# Changes to a nanobody against a STAS-like domain-containing protein

The target was a STAS-like domain-containing protein from Gammaproteobacteria.

Target sequence: MMSITIDVASKFSPLPFGRYLTDGGNSGTRFREEVLKQALLESDEQITLDFSNVSIGVGSSFLEEAFGGLVRQGFKAEDILKRVKVTGGMSAYNSQVIRFVERAKLQYSKEQHATNC

Starting nanobody, numbered sequentially rather than by an antibody scheme: DVQLVESGGGLVQPGGSLRLSCAASGRTSSRFTMGWFRQAPGKEREFIGAINLSGGSAYYALSEKGRFTISRDNSKNTLYLQMNSLRPEDTAVYYCAAAADPDDDDLDLDYWGQGTLVTVSS

In silico complex, binder last:
């Protein structure tokens, strides 16, 4: 299985912060749209996101918007979790990504049921 | 509810100094990643720098200028921005921001202050 490693600091920013585009230029929304989605759509390869060179602790809002946001846009949670790995930075990042993807999956399912009722 | 209140802005001559403060209060986790931003009229919000919670070190998006120093007093839940050798281009509204630590399951929100205006003019 082929894989790609993306250095988050150089490909995106050494200072990721915030959730929305209006929170500055290094937000979770911008990361999702410009780096993460692009990588997922350009190939079927596994993707390792390497936070080793990121200079600050990445907040939960950033991670939730980037990865939970994919699920809210219709990416399948199982595909994200199979294809995307997080390394470097804090050890909690990978477990937080898993939790946020699974949380967004559950919320997406509830919204679909509410709409059909 | 977390509240962030910036203070210390004002009018200053070129070459002068200001120290901005950001006091955090209200419902909190035990930790936040905190940072400073600014927004000049007609421009996008610009990241100045933040405190790395794991090491207590500050990191700067504007490091080539060397004029700004971020520090934190955890005993007072207060973040500081020391600005030296100010220039007219530093005129902006300065914002403090806080983000929930990845280890805090219940806080995936960001908090922003109302801002404090810094005007550098002769």
């Amino acid at each position: 299985m082929m894989s790609i490693t993306i250095d988050v600091a150089s490909k995106f920013s050494p200072l990721p912060f915030g959730r929305y585009l209006t929170d500055g230029g290094n937000s979770g929304t911008r990361f999702r749209e410009e780096v993460l989605k692009q990588a997922l759509l350009e190939s079927d390869e596994q993707i390792t996101l390497d936070f080793s060179n990121v200079s600050i602790g990445v907040g939960s809002s950033f991670l939730e918007e980037a990865f939970g946001g994919l699920v809210r846009q219709g990416f399948k949670a199982e595909d994200i979790l199979k294809r995307v790995k997080v390394t470097g930075g804090m050890s909690a990042y990978n477990s937080q990504v898993i939790r946020f993807v699974e949380r967004a999956k559950l919320q997406y399912s509830k919204e679909q049921h509410a709409t059909n009722c | 509810d977390v509240q962030l209140v910036e203070s210390g802005g004002g009018l200053v001559q070129p070459g002068g100094s200001l120290r901005l403060s950001c006091a955090a209060s209200g419902r909190t986790s035990s930790r936040f990643t905190m940072g400073w931003f600014r927004q000049a009229p007609g421009k996008e919000r610009e990241f100045i720098g933040a405190i790395n919670l794991s090491g207590g070190s500050a990191y700067y998006a504007l490091s080539e200028k060397g004029r700004f120093t971020i520090s934190r007093d955890n005993s007072k839940n207060t973040l500081y921005l020391q600005m030296n050798s100010l220039r007219p281009e530093d005129t902006a509204v300065y914002y403090c921001a806080a983000a929930a630590d990845p280890d805090d399951d219940d806080l995936d929100l960001d908090y922003w202050g109302q801002g404090t205006l810094v005007t550098v003019s002769s």

All structures and outcomes described here were computed, and none was measured in an experiment.

## Step 1: Ser29 to Phe and Ala99 to Gln

In the binder, Ser29 of CDR1, which had no stable contact, became Phe, and Ala99 of CDR3, which lay against target Phe17, became Gln. The modelled interface improved, and this design became the running best.

Phe29 found no lasting partner. Gln99 packed against target Phe17 and Gly59 and hydrogen-bonded to the backbone of Gly18 and Gly57. Binder Ala50 also reached Phe17, and binder Asn52 bonded to the Gly57 backbone. Glycine leaves its main chain accessible to an amide, so Gln99 was the likelier contributor, although the changes were made together.

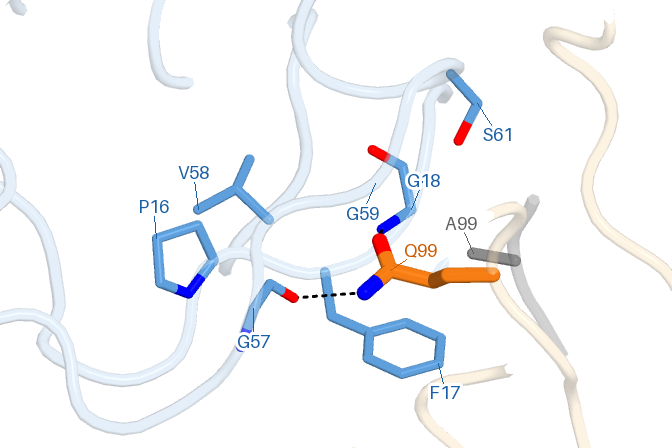
Ala99 to Gln, with the old side chain gray, the new one orange and target residues, including Phe17, Gly18, Gly57 and Gly59, blue. Dashes in these pictures mark polar contacts in a single prediction; the text follows the consensus of the predictions, so the two can differ.

## Step 2: Asp106 to Ser

Binder Asp106 in CDR3, which only grazed target Arg103, became Ser. The change was predicted to be harmless but offered no gain, so it was dropped. Ser106 made no persistent contact, while binder Asp105 gained a hydrogen bond to target Gln96. The charge at 106 apparently mattered little in this design.

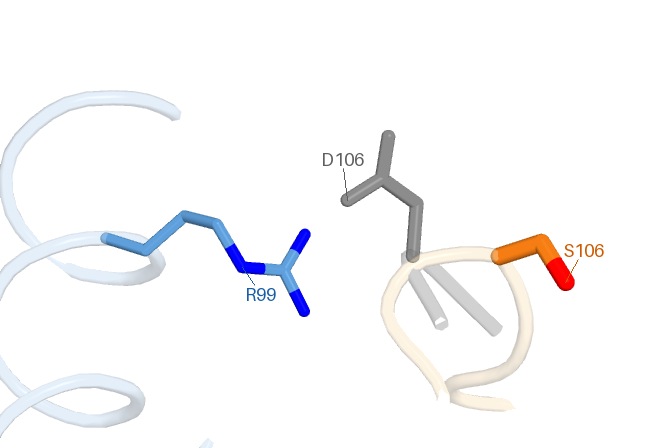
Asp106 to Ser, shown with target Arg99.

## Step 3: Thr33 to Pro

Proline replaced binder Thr33, a CDR1 residue resting against target Ile56. The design scored far below the running best. Pro33 touched target Gly57 instead, and binder Ala50 lost target Phe17. Proline has neither a hydroxyl nor a backbone NH and restricts the main chain, so it may have distorted this part of the binding surface.

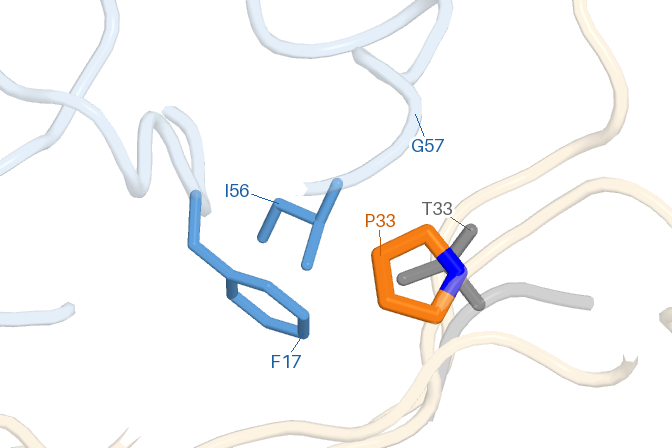
Thr33 to Pro, with target Phe17, Ile56 and Gly57.

## Step 4: Gln99 to Ile and Asp101 to Ile

Two CDR3 residues became Ile: Gln99, which bonded to the backbone of target Gly18 and Gly57, and Asp101, which brushed target Ser60 and Met90. The calculation disfavored the pair.

Ile101 packed against Met90. Ile99 still touched target Phe17 but made no hydrogen bonds, and binder Asn52 let go of target Ser55 and Ile56. The lost polar contacts probably outweighed the added hydrophobic packing.

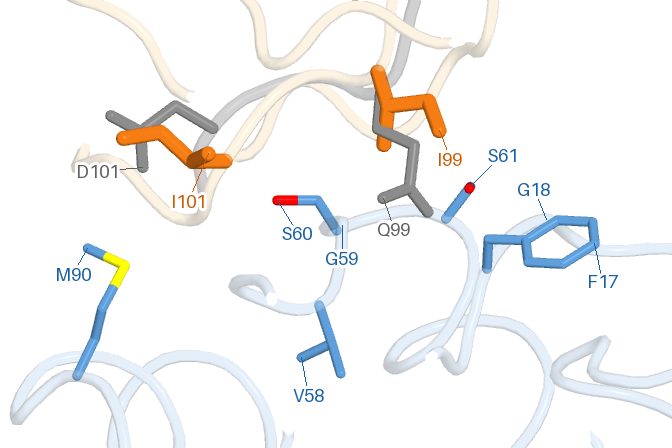
Gln99 to Ile and Asp101 to Ile, with target Phe17, Gly18, Gly59, Ser60 and Met90.

## Step 5: Gln99 to Ile

Here Ile replaced only binder Gln99, with its backbone bonds and its packing against target Phe17 and Gly59. This was predicted to be very harmful. The binder could not be placed reliably on the target, so there were no new contacts to interpret. The result pointed to Ile99 as the liability in step 4 and suggested that Ile101 had softened the damage.

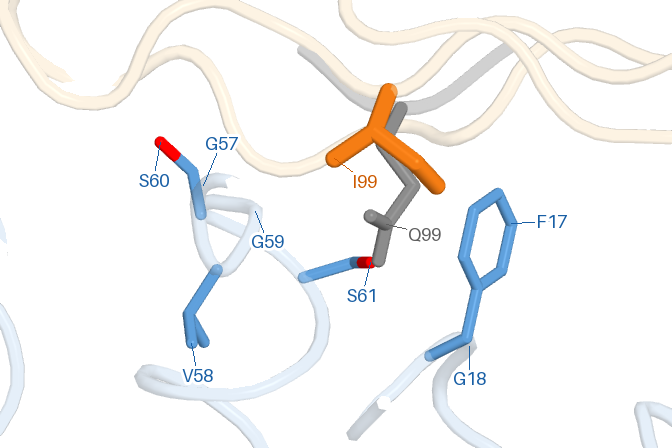
Gln99 to Ile, with target Phe17, Gly18 and Gly57 through Ser61.

## Step 6: Pro102 to Ser

Binder Pro102 in CDR3, which sat against target Met90 and Tyr93 and bonded through its backbone to Gln96, became Ser. The modelled interface deteriorated. Ser102 retained Tyr93 and Gln96 but lost Met90, and binder Asn52 no longer bonded to target Ser55. The proline ring may have supplied both a fitting nonpolar surface and a useful restraint on the loop.

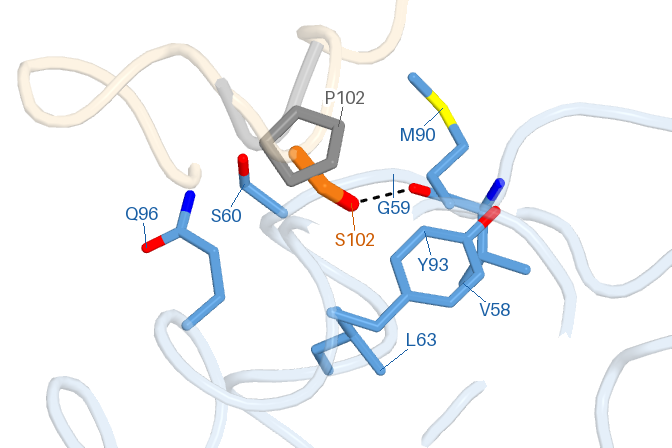
Pro102 to Ser, with target residues including Met90, Tyr93 and Gln96.

## Step 7: Gln99 to Met

Methionine took the place of binder Gln99, whose amide engaged the backbone of target Gly18 and Gly57. The calculation strongly disfavored it.

Met99 packed against target Phe17, Val58 and Gly59 without hydrogen-bonding, and binder Asn52 lost its hold on target Ser55, Ile56 and Gly57. Since Met has roughly the reach of Gln, filling the space was apparently insufficient. The target's main chain seemed to need a polar partner.

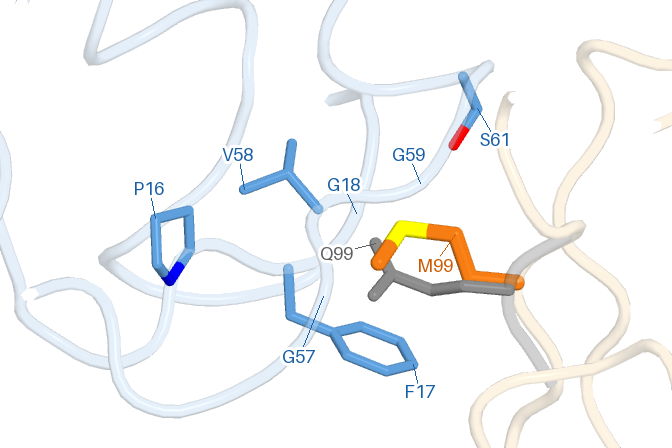
Gln99 to Met, with target Phe17, Gly18, Gly57, Val58 and Gly59.

## Step 8: Leu53 to Ile and Asp103 to Ser

Binder Leu53 in CDR2, which had no consistent contact, became Ile, while Asp103 in CDR3, in glancing contact with target Ala92 and Gln96, became Ser. This design scored above the running best and replaced it.

Ile53 stayed off the target, and Ser103 only skimmed Met90 and Ala92. Packing against target Met90 passed from binder Pro102 to Asp101. These contacts did not explain the gain, though removing a charge from a run of aspartates may have eased repulsion within CDR3.

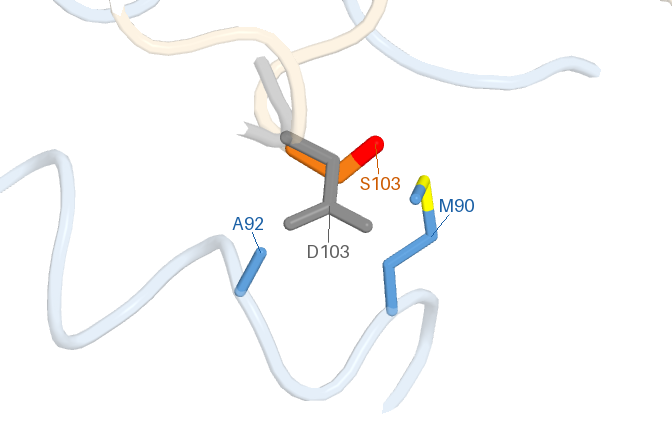
Asp103 to Ser, with target Met90 and Ala92.

## Step 9: Asp101 to Ile

Binder Asp101, now lying against target Met90, became Ile. The change was predicted to be helpful and was carried forward into the running best.

Ile101 packed against target Gly57 as well as Met90. Binder Pro102 regained Met90, and binder Asp106 gained a hydrogen bond to target Gln96 and packing against Arg99. A hydrocarbon side chain probably suited the methionine better than a carboxylate, which is costly to withdraw from water. In step 4, Ile99 had apparently masked this benefit.

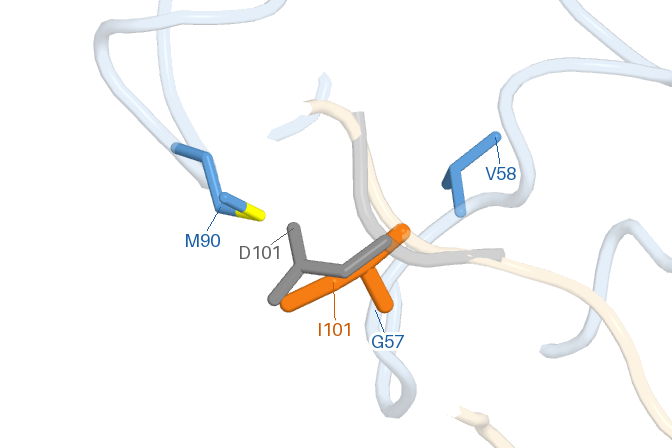
Asp101 to Ile, with target Gly57, Val58 and Met90.

## Step 10: Met34 to Trp and Pro102 to Met

Binder Met34 in CDR1, just within reach of target Phe17, became Trp, and Pro102, seated against target Met90, Tyr93 and Gln96, became Met. The modelled interface deteriorated sharply.

Trp34 had no stable contact. Met102 packed against Met90 and Ala92 and bonded through its backbone to target Ser60, while binder Phe37, Ala50 and Asn52 lost target Gly24, Phe17 and Ile56, respectively. Either the bulky indole or the missing proline could have shifted the binder.

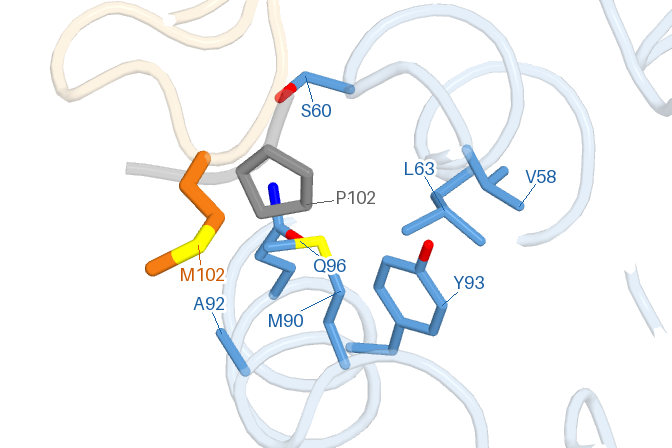
Pro102 to Met, with target Ser60, Met90, Ala92, Tyr93 and Gln96.

## Step 11: Met34 to Gln

Binder Met34, with its faint contact to target Phe17, next became Gln. The design scored about level with the running best, which stayed in place. Gln34 touched Phe17 just as lightly, and some CDR3 contacts were exchanged for others. This position usually faces the nanobody core, so a side chain of similar size may have left the binding surface much the same.

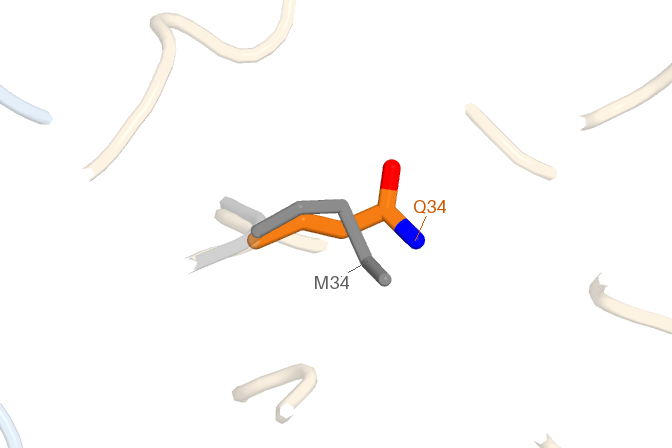
Met34 to Gln, with no target residue near enough to be drawn.

## Step 12: Ile101 to Leu and Ser103 to Met

Leucine replaced binder Ile101, which contacted target Gly57 and Met90, and Met replaced Ser103, which grazed target Gln96 and Arg99. The calculation was essentially indifferent, and neither change was kept.

Leu101 held the same partners. Met103 bonded to Gln96 through its backbone, while binder Asp106 lost its Gln96 bond and Arg99 packing. Position 101 seemed to accept either aliphatic shape.

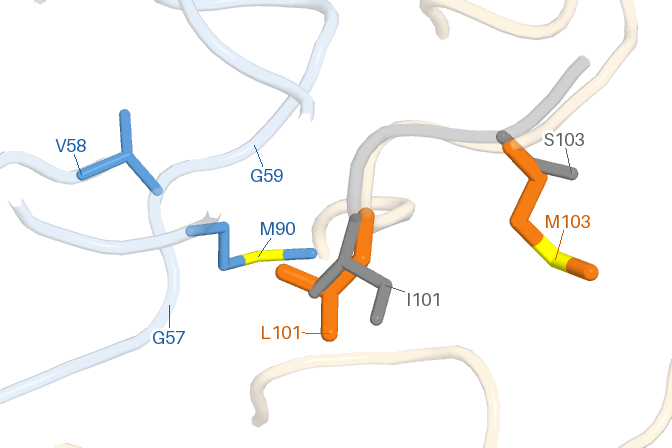
Ile101 to Leu and Ser103 to Met, with target Gly57, Val58, Gly59 and Met90.

## Step 13: Ala50 to Lys and Ser103 to Tyr

Binder Ala50 in CDR2, tucked against target Phe17 and Ile56, became Lys, and Ser103, at the fringe of target Gln96 and Arg99, became Tyr. Together they scored far below the running best.

Lys50 kept Ile56 and bonded to the backbone of target Ser55 and Gly57, but lost Phe17. Binder Thr33 lost Ile56 and Gly57, and the Tyr103 backbone bonded to Gln96. The long, charged lysine may have crowded a snug site and displaced Thr33, although a contribution from Tyr103 could not be excluded.

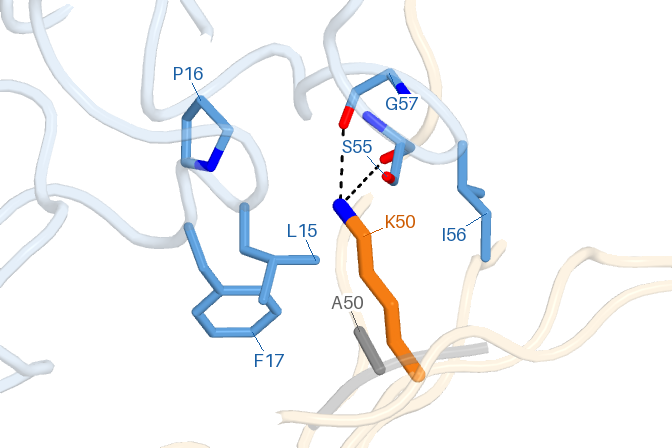
Ala50 to Lys, with target Phe17, Ser55, Ile56 and Gly57.

## Step 14: Pro102 to Arg

Arginine replaced binder Pro102, which lay against target Met90, Tyr93 and Gln96. The change was predicted to be harmful. Arg102 retained only Met90, and binder Asp106 lost its Gln96 bond and its packing against target Arg99. As with Ser and Met, a more flexible residue seemed unable to reproduce the compact fit of the ring.

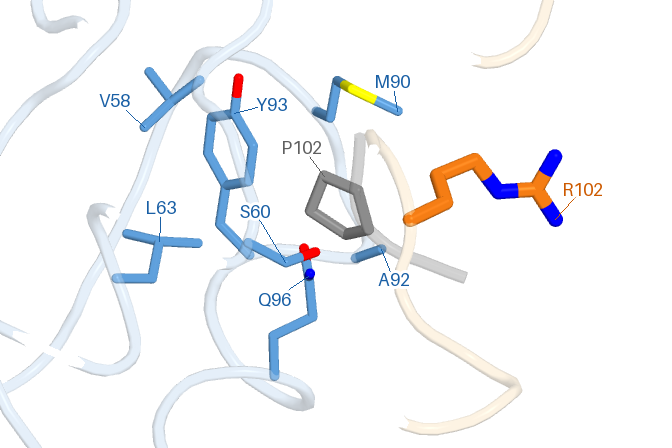
Pro102 to Arg, with target residues including Met90, Tyr93 and Gln96.

## Step 15: Ala97 to Leu and Ser103 to Met

At the base of CDR3, Ala97, which touched target Phe17, became Leu, while Ser103, lightly touching target Gln96 and Arg99, became Met. The pair was disfavored by the calculation.

Leu97 still met Phe17, and the Met103 backbone bonded to Arg99. Binder Arg45 gained a salt bridge to target Asp23, but Ala50 and Asn52 lost target Ile56 and Ser55, respectively. Since Met103 had been tolerated in step 12, extra bulk beside Phe17 was the likelier cause, though Leu97 was not tested alone.

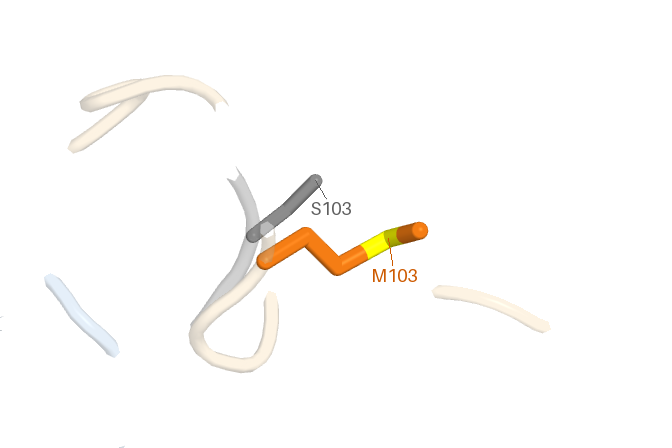
Ser103 to Met, with no target residue close enough to appear.

## Step 16: Gln99 to Ile and Ser103 to Ala

Binder Gln99, now packed against target Phe17 and Gly59 and bonded to the Gly18 backbone, became Ile. Ser103, marginal beside target Gln96 and Arg99, became Ala. The result scored below the running best.

Ile99 made only faint contact with Phe17 and Gly59, and the Ala103 backbone bonded to Gln96. Binder Thr33 and Asn52 lost their respective bonds to target Gly57 and Ser55. Loss of the amide was again the probable reason.

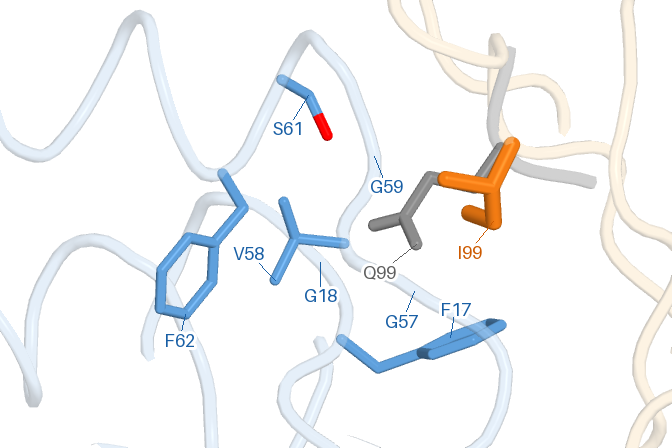
Gln99 to Ile, with target Phe17, Gly18, Gly57 and Gly59.

## Step 17: Thr33 to Val and Gln99 to Ile

Binder Thr33, which packed against target Phe17 and Ile56 and bonded to the Gly57 backbone, became Val. Gln99, the partner of target Gly18, became Ile. The modelled interface deteriorated severely.

Val33 scarcely reached Phe17 and Ile56, while Ile99 packed against Phe17 and Gly59. Neither side chain could hydrogen-bond. Valine is nearly threonine's shape, so the hydroxyl may have mattered, but Ile99 alone had already been very harmful in an earlier design.

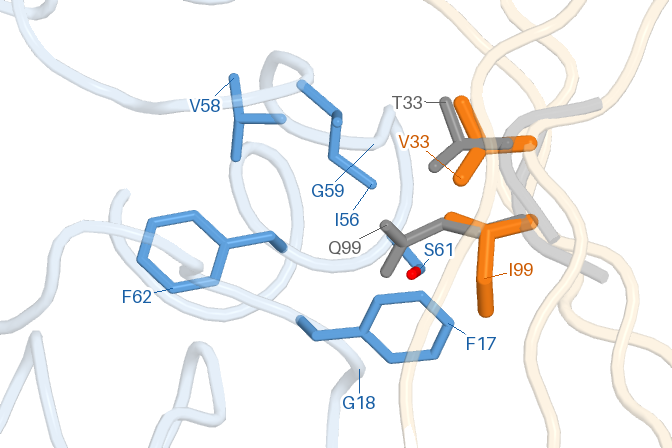
Thr33 to Val and Gln99 to Ile, with target Phe17, Gly18, Ile56 and Gly59.

## The final design

The best design overall came from step 9 and scored far above the start, with a confidently predicted interface. It carried Ser29 to Phe, Leu53 to Ile, Ala99 to Gln, Asp101 to Ile and Asp103 to Ser.

Final sequence: DVQLVESGGGLVQPGGSLRLSCAASGRTFSRFTMGWFRQAPGKEREFIGAINISGGSAYYALSEKGRFTISRDNSKNTLYLQMNSLRPEDTAVYYCAAQAIPSDDDLDLDYWGQGTLVTVSS

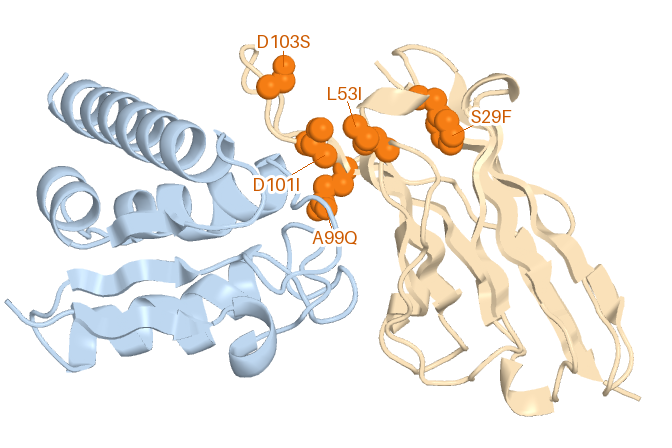
The final complex, with the target pale blue, the binder pale orange and the side chains that differ from the start as orange spheres.

## What the predictions favored

The preferred binder enclosed target Phe17 with aromatic framework residues Phe37 and Phe47, small residues Ala50 and Ala97, and Thr33 and Gln99. Beside that packing, the predictions favored neutral polar side chains bonding to the target's main chain: Gln99 to Gly18, Thr33 to Gly57, and Asn52 to Ser55 and Gly57. The evidence was strongest for Gln99.

Near target Met90, they favored an aliphatic residue at binder position 101 and proline at 102. Further along CDR3, Asp106 formed a salt bridge with target Arg99, and Asp108 with Arg19 and Arg103. Asp108 was never varied, however, and Asp106 was dispensable before its bridge formed.

The predictions argued against hydrophobic replacements for Gln99, proline at 33 and removal of Pro102. Less certainly, because those changes came in pairs, they also disfavored larger side chains at 50 and 97 and Trp at 34. New contacts elsewhere generally failed to compensate for disturbing the fit around target Phe17 and Ser55 through Gly57.